# Design review: a minibinder against a Pedobacter DNA repair protein

The target, a DNA repair protein from Pedobacter sp. BAL39: MNIGDKFYKIPEIKLMYNPRVKASDRPKVGNAKETYKIFIQDWNRHKIYLIEQFKILLIDKRMSVLGIVTIGSGGLDGVYVDPKMVFAPAIISGASAIVLAHNHPSGEVTPSPADIKLTNDLVTLGEILHVKVLDHLIVTRGHYFSFIDNQLIKY

The starting design, a 69-residue minibinder: MSIEELFEEFAEYVRRNYSPEKAKVLIDAYRPVLVDAYVTEDEDGNELIVLEVEMPGGIEEVIVPRSLR

Structure prediction before any mutation:
């Protein structure tokens, strides 16, 4: 139903530079390499070497990309990932799944113990909230580490 | 109407329209980062609540119907 038909309005979050696009025109993803390409296209080429950022890719039930949200960015207080800030955009956008990504400015893609713990906590919360965490990528401009491909997330 | 009063309307909307777990996430996530709130209308005159929230990537707008049932 078109929203201009005087019926109900749907909750939304404005995803910058991503106006609503027909479902048939949205990118689809099915593996880590495809999600990496979407993330790296969005990632600021200069900041990827300078600051840590944590982002999520919002995905619908058809595996189409709804948008990307930055959840954490380096600054005076450092980078902290608050689980509420991960899941609120997913819930309000109607996403059924998300992919997590972050960079290490050093270019190292090996996950830290903190990365692993955070990922496990988010997977558990995602099960409770019906927003599946499909993967976690640690990205550089030339390559990535996938938690799924390295058996650090098990479904 | 104050920013705080509009946020409480948003909170009531999400409690009615989401599971308790999801409503709690939405309320607890957006309350501390709320920087502004206002009412606007769509082209049919239906009122919408707009929250402006400070996300790490910049200000985002969260928009819900004011009278959706």
């Amino acid at each position: 139903m078109n929203i201009g038909d005087k019926f109900y309005k749907i909750p939304e979050i404005k995803l910058m530079y991503n106006p609503r696009v027909k479902a048939s025109d949205r990118p689809k993803v099915g593996n880590a390499k495809e999600t990496y390409k979407i993330f790296i296209q969005d990632w600021n080429r200069h900041k990827i070497y300078l600051i840590e950022q944590f982002k999520i890719l919002l995905i619908d039930k058809r595996m189409s990309v709804l948008g990307i949200v930055t959840i954490g960015s380096g600054g005076l207080d450092g980078v902290y990932v608050d689980p509420k800030m991960v899941f609120a955009p997913a819930i309000i956008s109607g996403a059924s799944a998300i992919v997590l990504a972050h960079n290490h400015p050093s270019g190292e893609v090996t996950p830290s113990p903190a990365d692993i713990k955070l990922t496990n906590d988010l997977v558990t919360l995602g099960e409770i909230l019906h927003v599946k965490v499909l993967d976690h990528l640690i990205v550089t401009r030339g390559h990535y580490f996938s938690f799924i491909d390295n058996q650090l997330i098990k479904y | 109407m104050s920013i705080e009063e509009l946020f409480e309307e948003f909170a009531e909307y999400v409690r009615r329209n989401y599971s308790p777990e999801k409503a709690k996430v939405l309320i607890d996530a957006y309350r501390p980062v709320l920087v502004d709130a206002y009412v606007t209308e769509d082209e049919d005159g239906n009122e919408l609540i707009v929250l402006e929230v400070e996300m790490p990537g910049g200000i985002e707008e969260v928009i819900v119907p004011r009278s959706l049932r």

The site centred on a largely hydrophobic helical surface of the target, formed by Lys84, Met85, Phe87, Ala88, Pro89, Ile91, Ile92 and Leu129. Nearby lay the target strand from Val69 to Ser73 and a loop bearing Ile13 and Lys14. The starting binder laid its second helix across the helical surface, touched the target strand with Pro56, and met the target loop with its third strand.

All structures and binding outcomes here were computed from models of the complex, not measured. Each round changed the best design so far, called the reference, and was compared with it.

## Round 1: Glu21Arg + Asp28Glu + Leu68Met

Glu21Arg + Asp28Glu + Leu68Met left a far weaker predicted binder, and the starting design remained the reference. Binder Asp28 had rested against target Lys84, while binder Glu21 and Leu68 only grazed target Leu129 and Lys9, respectively. The variant could not be placed reliably on the target. The charge reversal at position 21 was the sharpest chemical change, but its effect was not isolated.

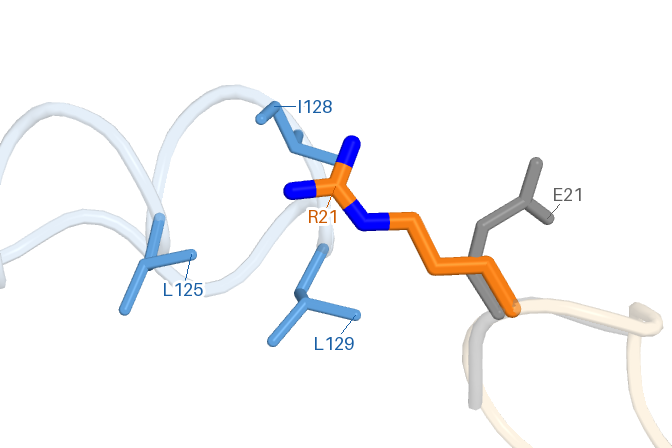
Glu21Arg laid onto the earlier design's pose, with the old side chain in gray, the new one in orange and target Leu125, Ile128 and Leu129 in blue. These views use one predicted model apiece and draw its polar contacts as dashes; only those that persist from model to model count as bonds in the text.

## Round 2: Tyr30Phe

For Tyr30Phe, the result was a gain in predicted binding, and the variant became the reference. On the binder's second helix, Tyr30 had contacted target Ala88. Phenylalanine kept that contact and also reached target Leu15 in this model. The change removed only a hydroxyl, which suggests that this nonpolar patch suited the ring but penalized burying a polar group.

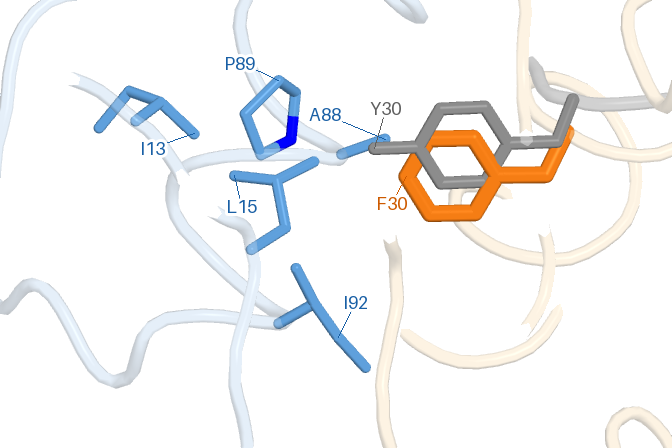
Tyr30Phe among target Ile13, Leu15, Ala88, Pro89 and Ile92.

## Round 3: Tyr13Ala + Tyr18Val + Val25Trp + Val64Phe

Tyr13Ala + Tyr18Val + Val25Trp + Val64Phe badly hurt predicted binding and was dropped. Binder Val25 had nestled among target Phe87, Ala88, Ile91 and Leu129, and binder Tyr18 had leaned on target Ile91. The other two positions made only glancing contacts. No dependable bound arrangement emerged. Tryptophan may have been too large for the space valine filled, though the accompanying changes could also have contributed.

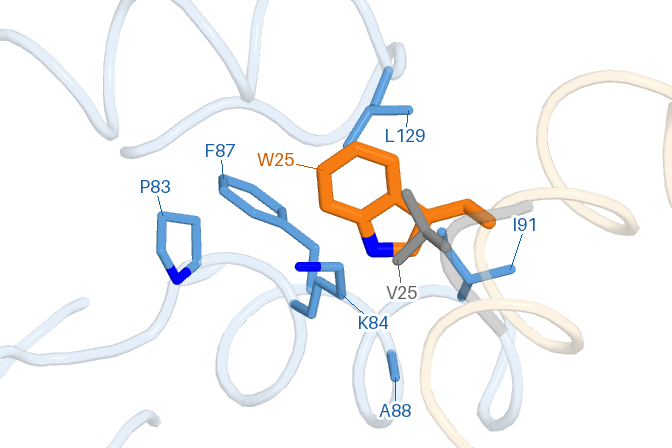
Val25Trp with target Lys84, Phe87, Ala88, Ile91 and Leu129.

## Round 4: Pro56Ala + Glu60Met + Arg66Tyr

Under Pro56Ala + Glu60Met + Arg66Tyr, predicted affinity rose, and all three changes were carried forward. Binder loop residue 56 stayed against target Gly72 but exchanged target Ile71 for Thr70. On the binder's third strand, Met60 kept glutamate's contact with target Ile13 and added target Pro89. Neither residue at binder position 66 engaged the target consistently.

Replacing a carboxylate with a flexible, nonpolar chain between two hydrophobic residues was a plausible source of the gain, although Glu60Met was never tested alone.

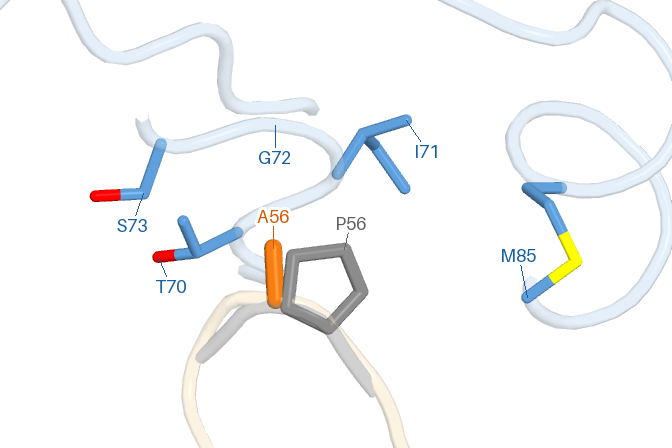
Pro56Ala beside target Thr70, Ile71, Gly72, Ser73 and Met85.

## Round 5: Phe30Trp + Val33Met + Glu54Trp

Modelled binding after Phe30Trp + Val33Met + Glu54Trp fell far below the reference, which was retained. Binder Phe30 had contacted target Ala88, and tryptophan extended that to target Pro89 and Ile92. Meanwhile, binder Met60 lost target Pro89. Binder Met33 only brushed target Met85, as valine had, and Trp54 now did likewise. The larger ring at position 30 may have crowded out Met60, gaining its contacts at a neighbour's expense.

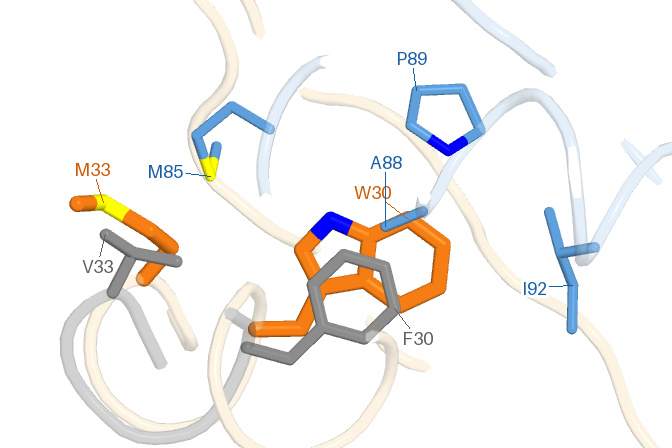
Phe30Trp and Val33Met with target Met85, Ala88, Pro89 and Ile92.

## Round 6: Val33Thr + Glu54Asp + Met55Leu + Glu61Arg

Val33Thr + Glu54Asp + Met55Leu + Glu61Arg appeared neutral in the prediction and was not adopted. Binder Leu55 preserved methionine's contact with target Met85, binder Thr33 and Ala29 settled against the same residue, and position 54 stayed clear.

Binder Glu61 had held target Lys14 through packing, a backbone hydrogen bond and a salt bridge. Arginine gave these up for a salt bridge to target Glu12. Gains and losses may have cancelled.

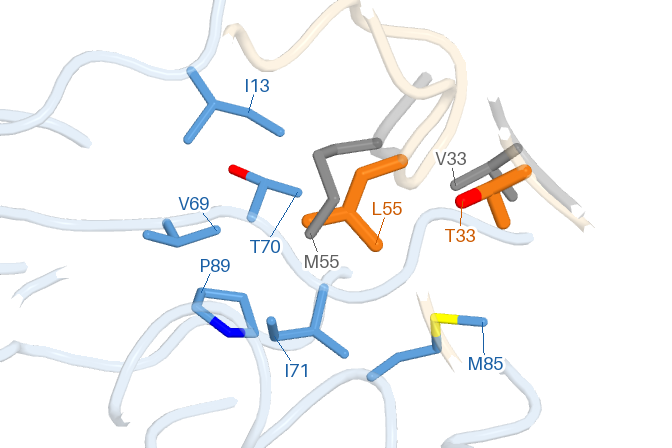
Met55Leu and Val33Thr with target Ile13, Val69, Ile71, Met85 and Pro89.

## Round 7: Leu26Pro + Glu54Met + Ile63Thr

Leu26Pro + Glu54Met + Ile63Thr made the predicted binding much weaker and was discarded. Binder Leu26 had lain against target Ala88, Ile91 and Ile92, whereas binder Ile63 only skimmed the target loop and Glu54 had no stable partner. The variant's placement was uncertain. Proline was the likeliest cause, since it removes leucine's bulk and lacks the backbone NH that a helix needs for hydrogen bonding.

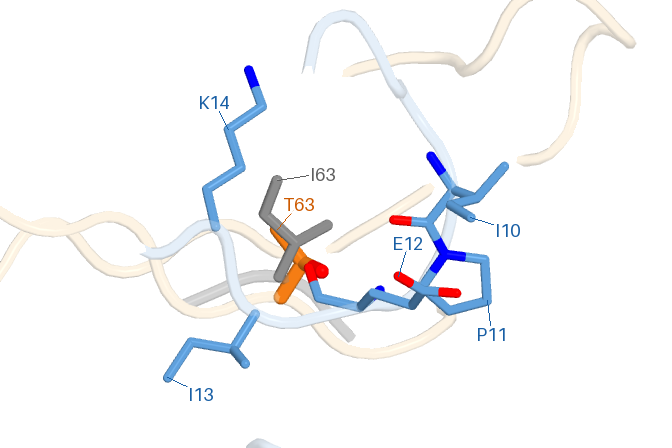
Ile63Thr laid onto the earlier design's pose, alongside target Ile10 through Lys14.

## Round 8: Tyr18Met + Ala56Thr + Gly57Asn + Ile63His

The result for Tyr18Met + Ala56Thr + Gly57Asn + Ile63His was a loss in computed binding, so the reference stood. Binder Thr56 hydrogen-bonded to the backbone of target Ile71 and lay against target Gly72 and Ser73. Binder Asn57 hydrogen-bonded to target Thr70, which glycine had scarcely reached. Binder Met18 retained target Ile91, and His63 remained peripheral.

However, the binder shifted, and its Met60 traded target Pro89 for Leu15. New hydrogen bonds must repay the cost of shedding water, and these may not have offset the disturbed packing.

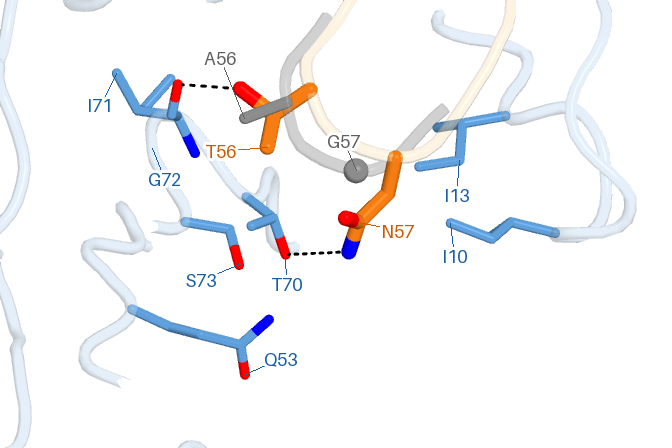
Ala56Thr and Gly57Asn near target Thr70, Ile71, Gly72 and Ser73.

## Round 9: Glu61Asn

Glu61Asn made little difference to predicted binding and was not kept. The binder moved, and its residue 61 lost the backbone hydrogen bond, salt bridge and packing with target Lys14, leaving only a faint contact with target Glu12. Those interactions apparently gave little net benefit, as is common for polar pairs that compete with water.

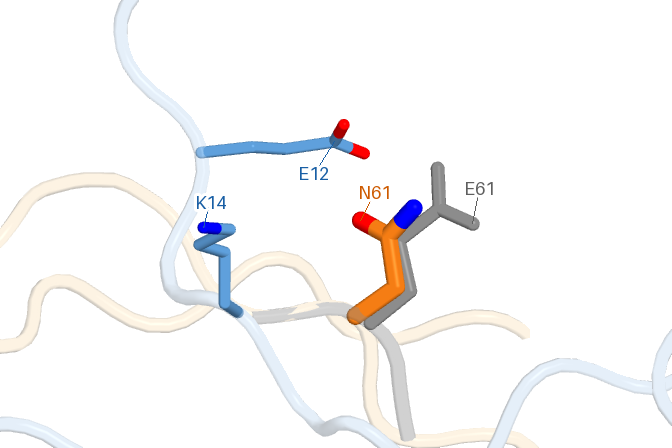
Glu61Asn with target Glu12 and Lys14.

## Round 10: Val35Gln

Under Val35Gln, computed affinity stayed about level, and the reference was unchanged. Neither side chain at this position on the binder's first strand made lasting contact with the target. That was consistent with the neutral outcome, even though the binder's placement shifted.

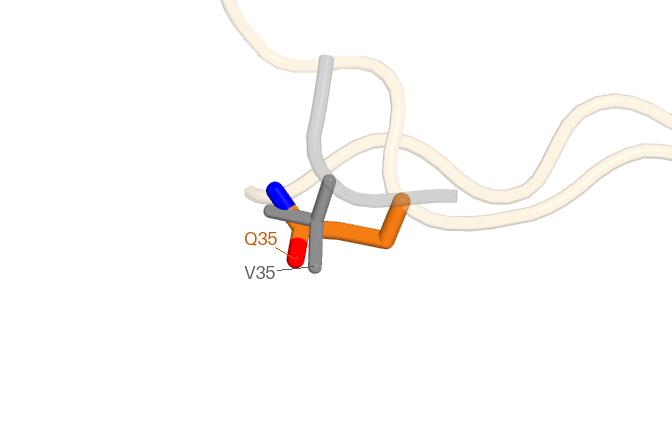
Val35Gln, with no target residue near enough to be drawn.

## Round 11: Asp28Glu + Glu54Gln + Glu61Asn + Ser67Glu

Modelled binding after Asp28Glu + Glu54Gln + Glu61Asn + Ser67Glu moved upward, and all four changes entered the reference. Binder Glu28 lay against target Lys84, as aspartate had. Binder Asn61 still touched target Lys14, but without the hydrogen bond or salt bridge. Binder positions 54 and 67 remained outside the interface.

The contacts did not explain the gain. Glu61Asn alone had been neutral, which pointed to the other changes or to the combination.

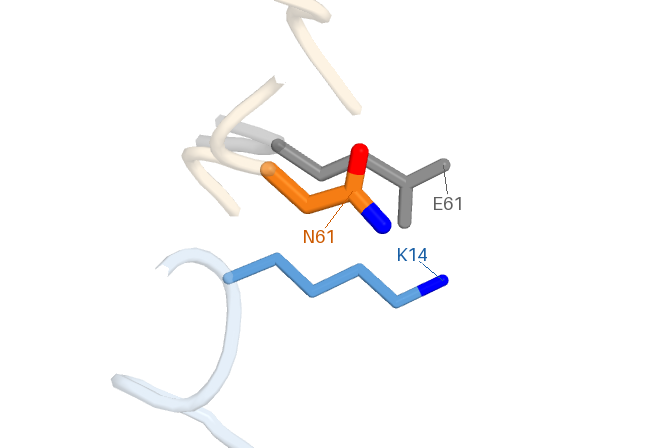
Glu61Asn next to target Lys14.

## Round 12: Asn61Glu

Asn61Glu appeared neutral for predicted binding, so asparagine stayed. The restored glutamate formed a salt bridge with target Lys9 in place of asparagine's contact with target Lys14. With the swap neutral in both directions, a negative charge at binder position 61 seemed dispensable.

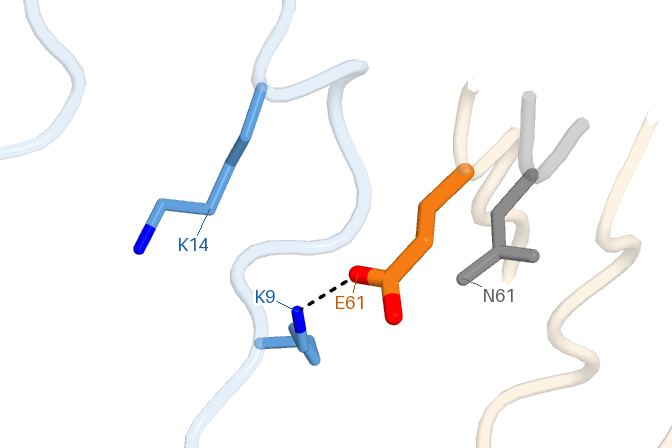
Asn61Glu with target Lys9 and Lys14.

## Round 13: Ala29Gly + Asn61Glu + Leu68Gly

Ala29Gly + Asn61Glu + Leu68Gly left a weaker predicted binder and was set aside. Binder Ala29 had pressed against target Lys84, but glycine only grazed that area. The binder shifted, its Val25 losing target Lys84 while its Val33 gained target Met85. Binder Glu61 contacted target Met1 and Lys14 and recovered the backbone hydrogen bond, while position 68 remained unengaged.

Because Asn61Glu alone was neutral, suspicion fell on the glycines, especially Gly29, which removed a contacting methyl group and may have loosened the helix.

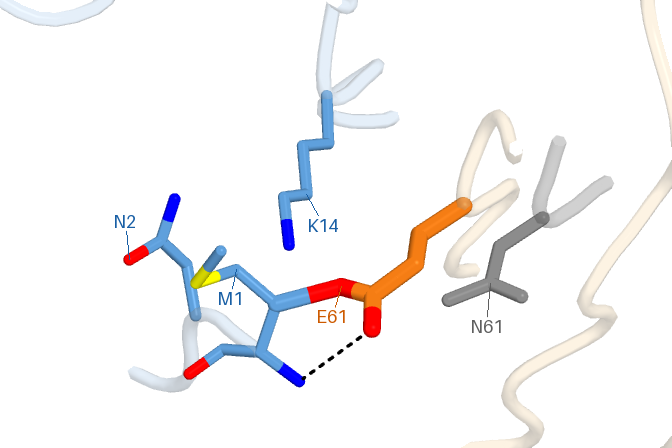
Asn61Glu with target Met1, Asn2 and Lys14.

## Round 14: Gly58Tyr

For Gly58Tyr, the result was a large predicted loss against the reference, and glycine was retained. Binder Gly58 had no persistent target contact, yet the variant yielded no trustworthy complex. The residue sat where a loop entered the binder's third strand. That junction may require backbone angles that favour glycine, or simply lack room for a ring.

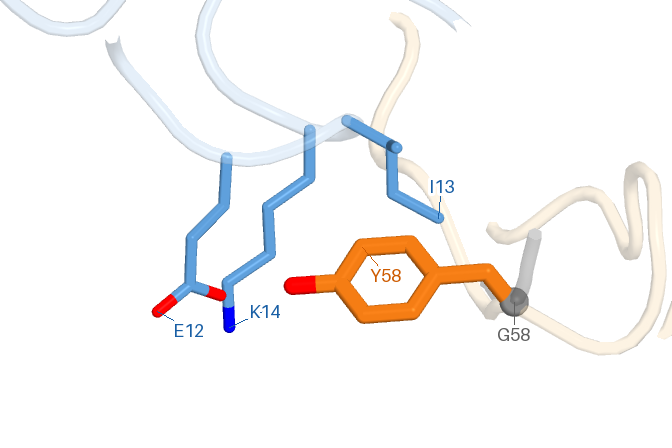
Gly58Tyr laid onto the earlier design's pose, near target Glu12, Ile13 and Lys14.

## Round 15: Tyr18Asp + Glu21Arg + Ala56Gly + Ile63Met

Tyr18Asp + Glu21Arg + Ala56Gly + Ile63Met severely hurt computed binding and was rejected. Binder Tyr18 had covered target Ile91, and binder Ala56 had met target Thr70 and Gly72. The other two positions had little or no contact. No reliable placement was found, so the cause remained open. A charge beside target Ile91 was one candidate, and Glu21Arg, shared with round 1, was another.

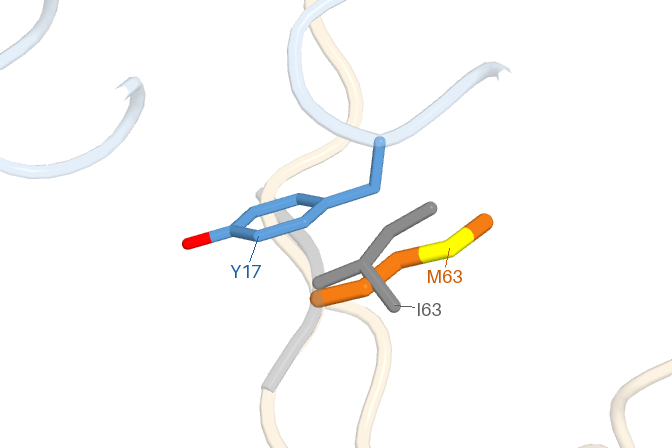
Ile63Met laid onto the earlier design's pose, near target Tyr17.

## Round 16: Lys22Ser + Ala29Asp + Ile59Leu

Under Lys22Ser + Ala29Asp + Ile59Leu, expected affinity dropped steeply, and the reference held. Binder Lys22 had stretched across target Ile91 and Leu129, binder Ala29 had met target Lys84, and binder Ile59 had only skimmed the target loop. The variant's bound position was unresolved. Serine probably could not replace lysine's long hydrocarbon stem, and aspartate may have fitted poorly where alanine sat close to the target.

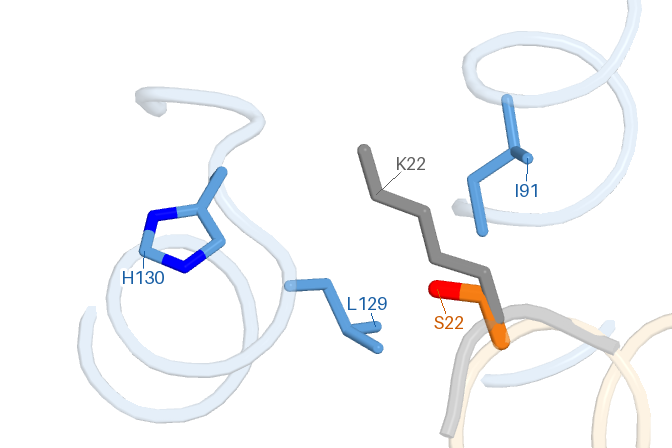
Lys22Ser laid onto the earlier design's pose, with target Ile91, Leu129 and His130.

## Round 17: Val33Ser

Modelled binding after Val33Ser moved neither clearly up nor down, and valine was kept. Both side chains at this binder loop position made only slight contact with target Met85, so valine's hydrophobic bulk probably contributed little.

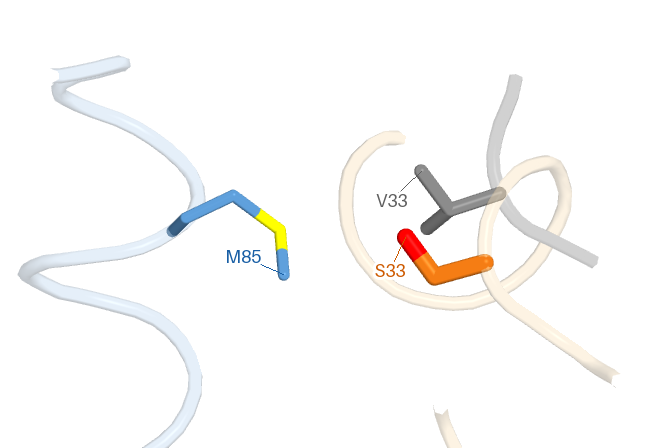
Val33Ser beside target Met85.

## The final design

The best design overall came from round 11: MSIEELFEEFAEYVRRNYSPEKAKVLIEAFRPVLVDAYVTEDEDGNELIVLEVQMAGGIMNVIVPYELR

It carried Asp28Glu + Tyr30Phe + Glu54Gln + Pro56Ala + Glu60Met + Glu61Asn + Arg66Tyr + Ser67Glu. Its predicted binding was far better than that of the starting design, and its interface was modelled with confidence.

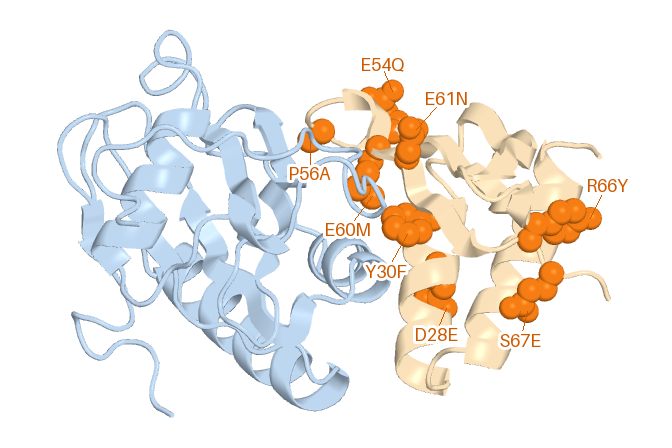
The final complex, with the target in pale blue, the binder in pale orange and side chains that differ from the start as orange spheres.

## What this target wants from a binder

The predictions favoured closely fitted nonpolar side chains over target Ala88, Ile91, Ile92 and Leu129. The binder's second helix supplied these through Val25, Leu26, Phe30 and the stem of Lys22, supported by Tyr18 in the preceding loop. Phenylalanine over tyrosine at position 30 was the only gain traced to a single change.

Around that core, the favoured design set binder Glu28 and a small Ala29 against target Lys84, and binder Ala56 against the target strand. Methionine or leucine at binder position 55 covered target Met85, and binder Val62 met target Ile92. Binder Met60 spanned target Ile13 and Pro89, and both variants seen to lose the Pro89 contact fared worse. Binder positions 33, 35 and 61 tolerated polar replacements, and a salt bridge from position 61 brought no predicted advantage.

The predictions argued most directly against tyrosine in place of binder Gly58. On the less certain evidence of combined changes, they also disfavoured tryptophan at binder positions 25 and 30, proline at 26, glycine or aspartate at 29, serine at 22, arginine at 21 and replacing Tyr18. Extra hydrogen bonds to the target strand brought no predicted gain when the hydrophobic packing shifted with them.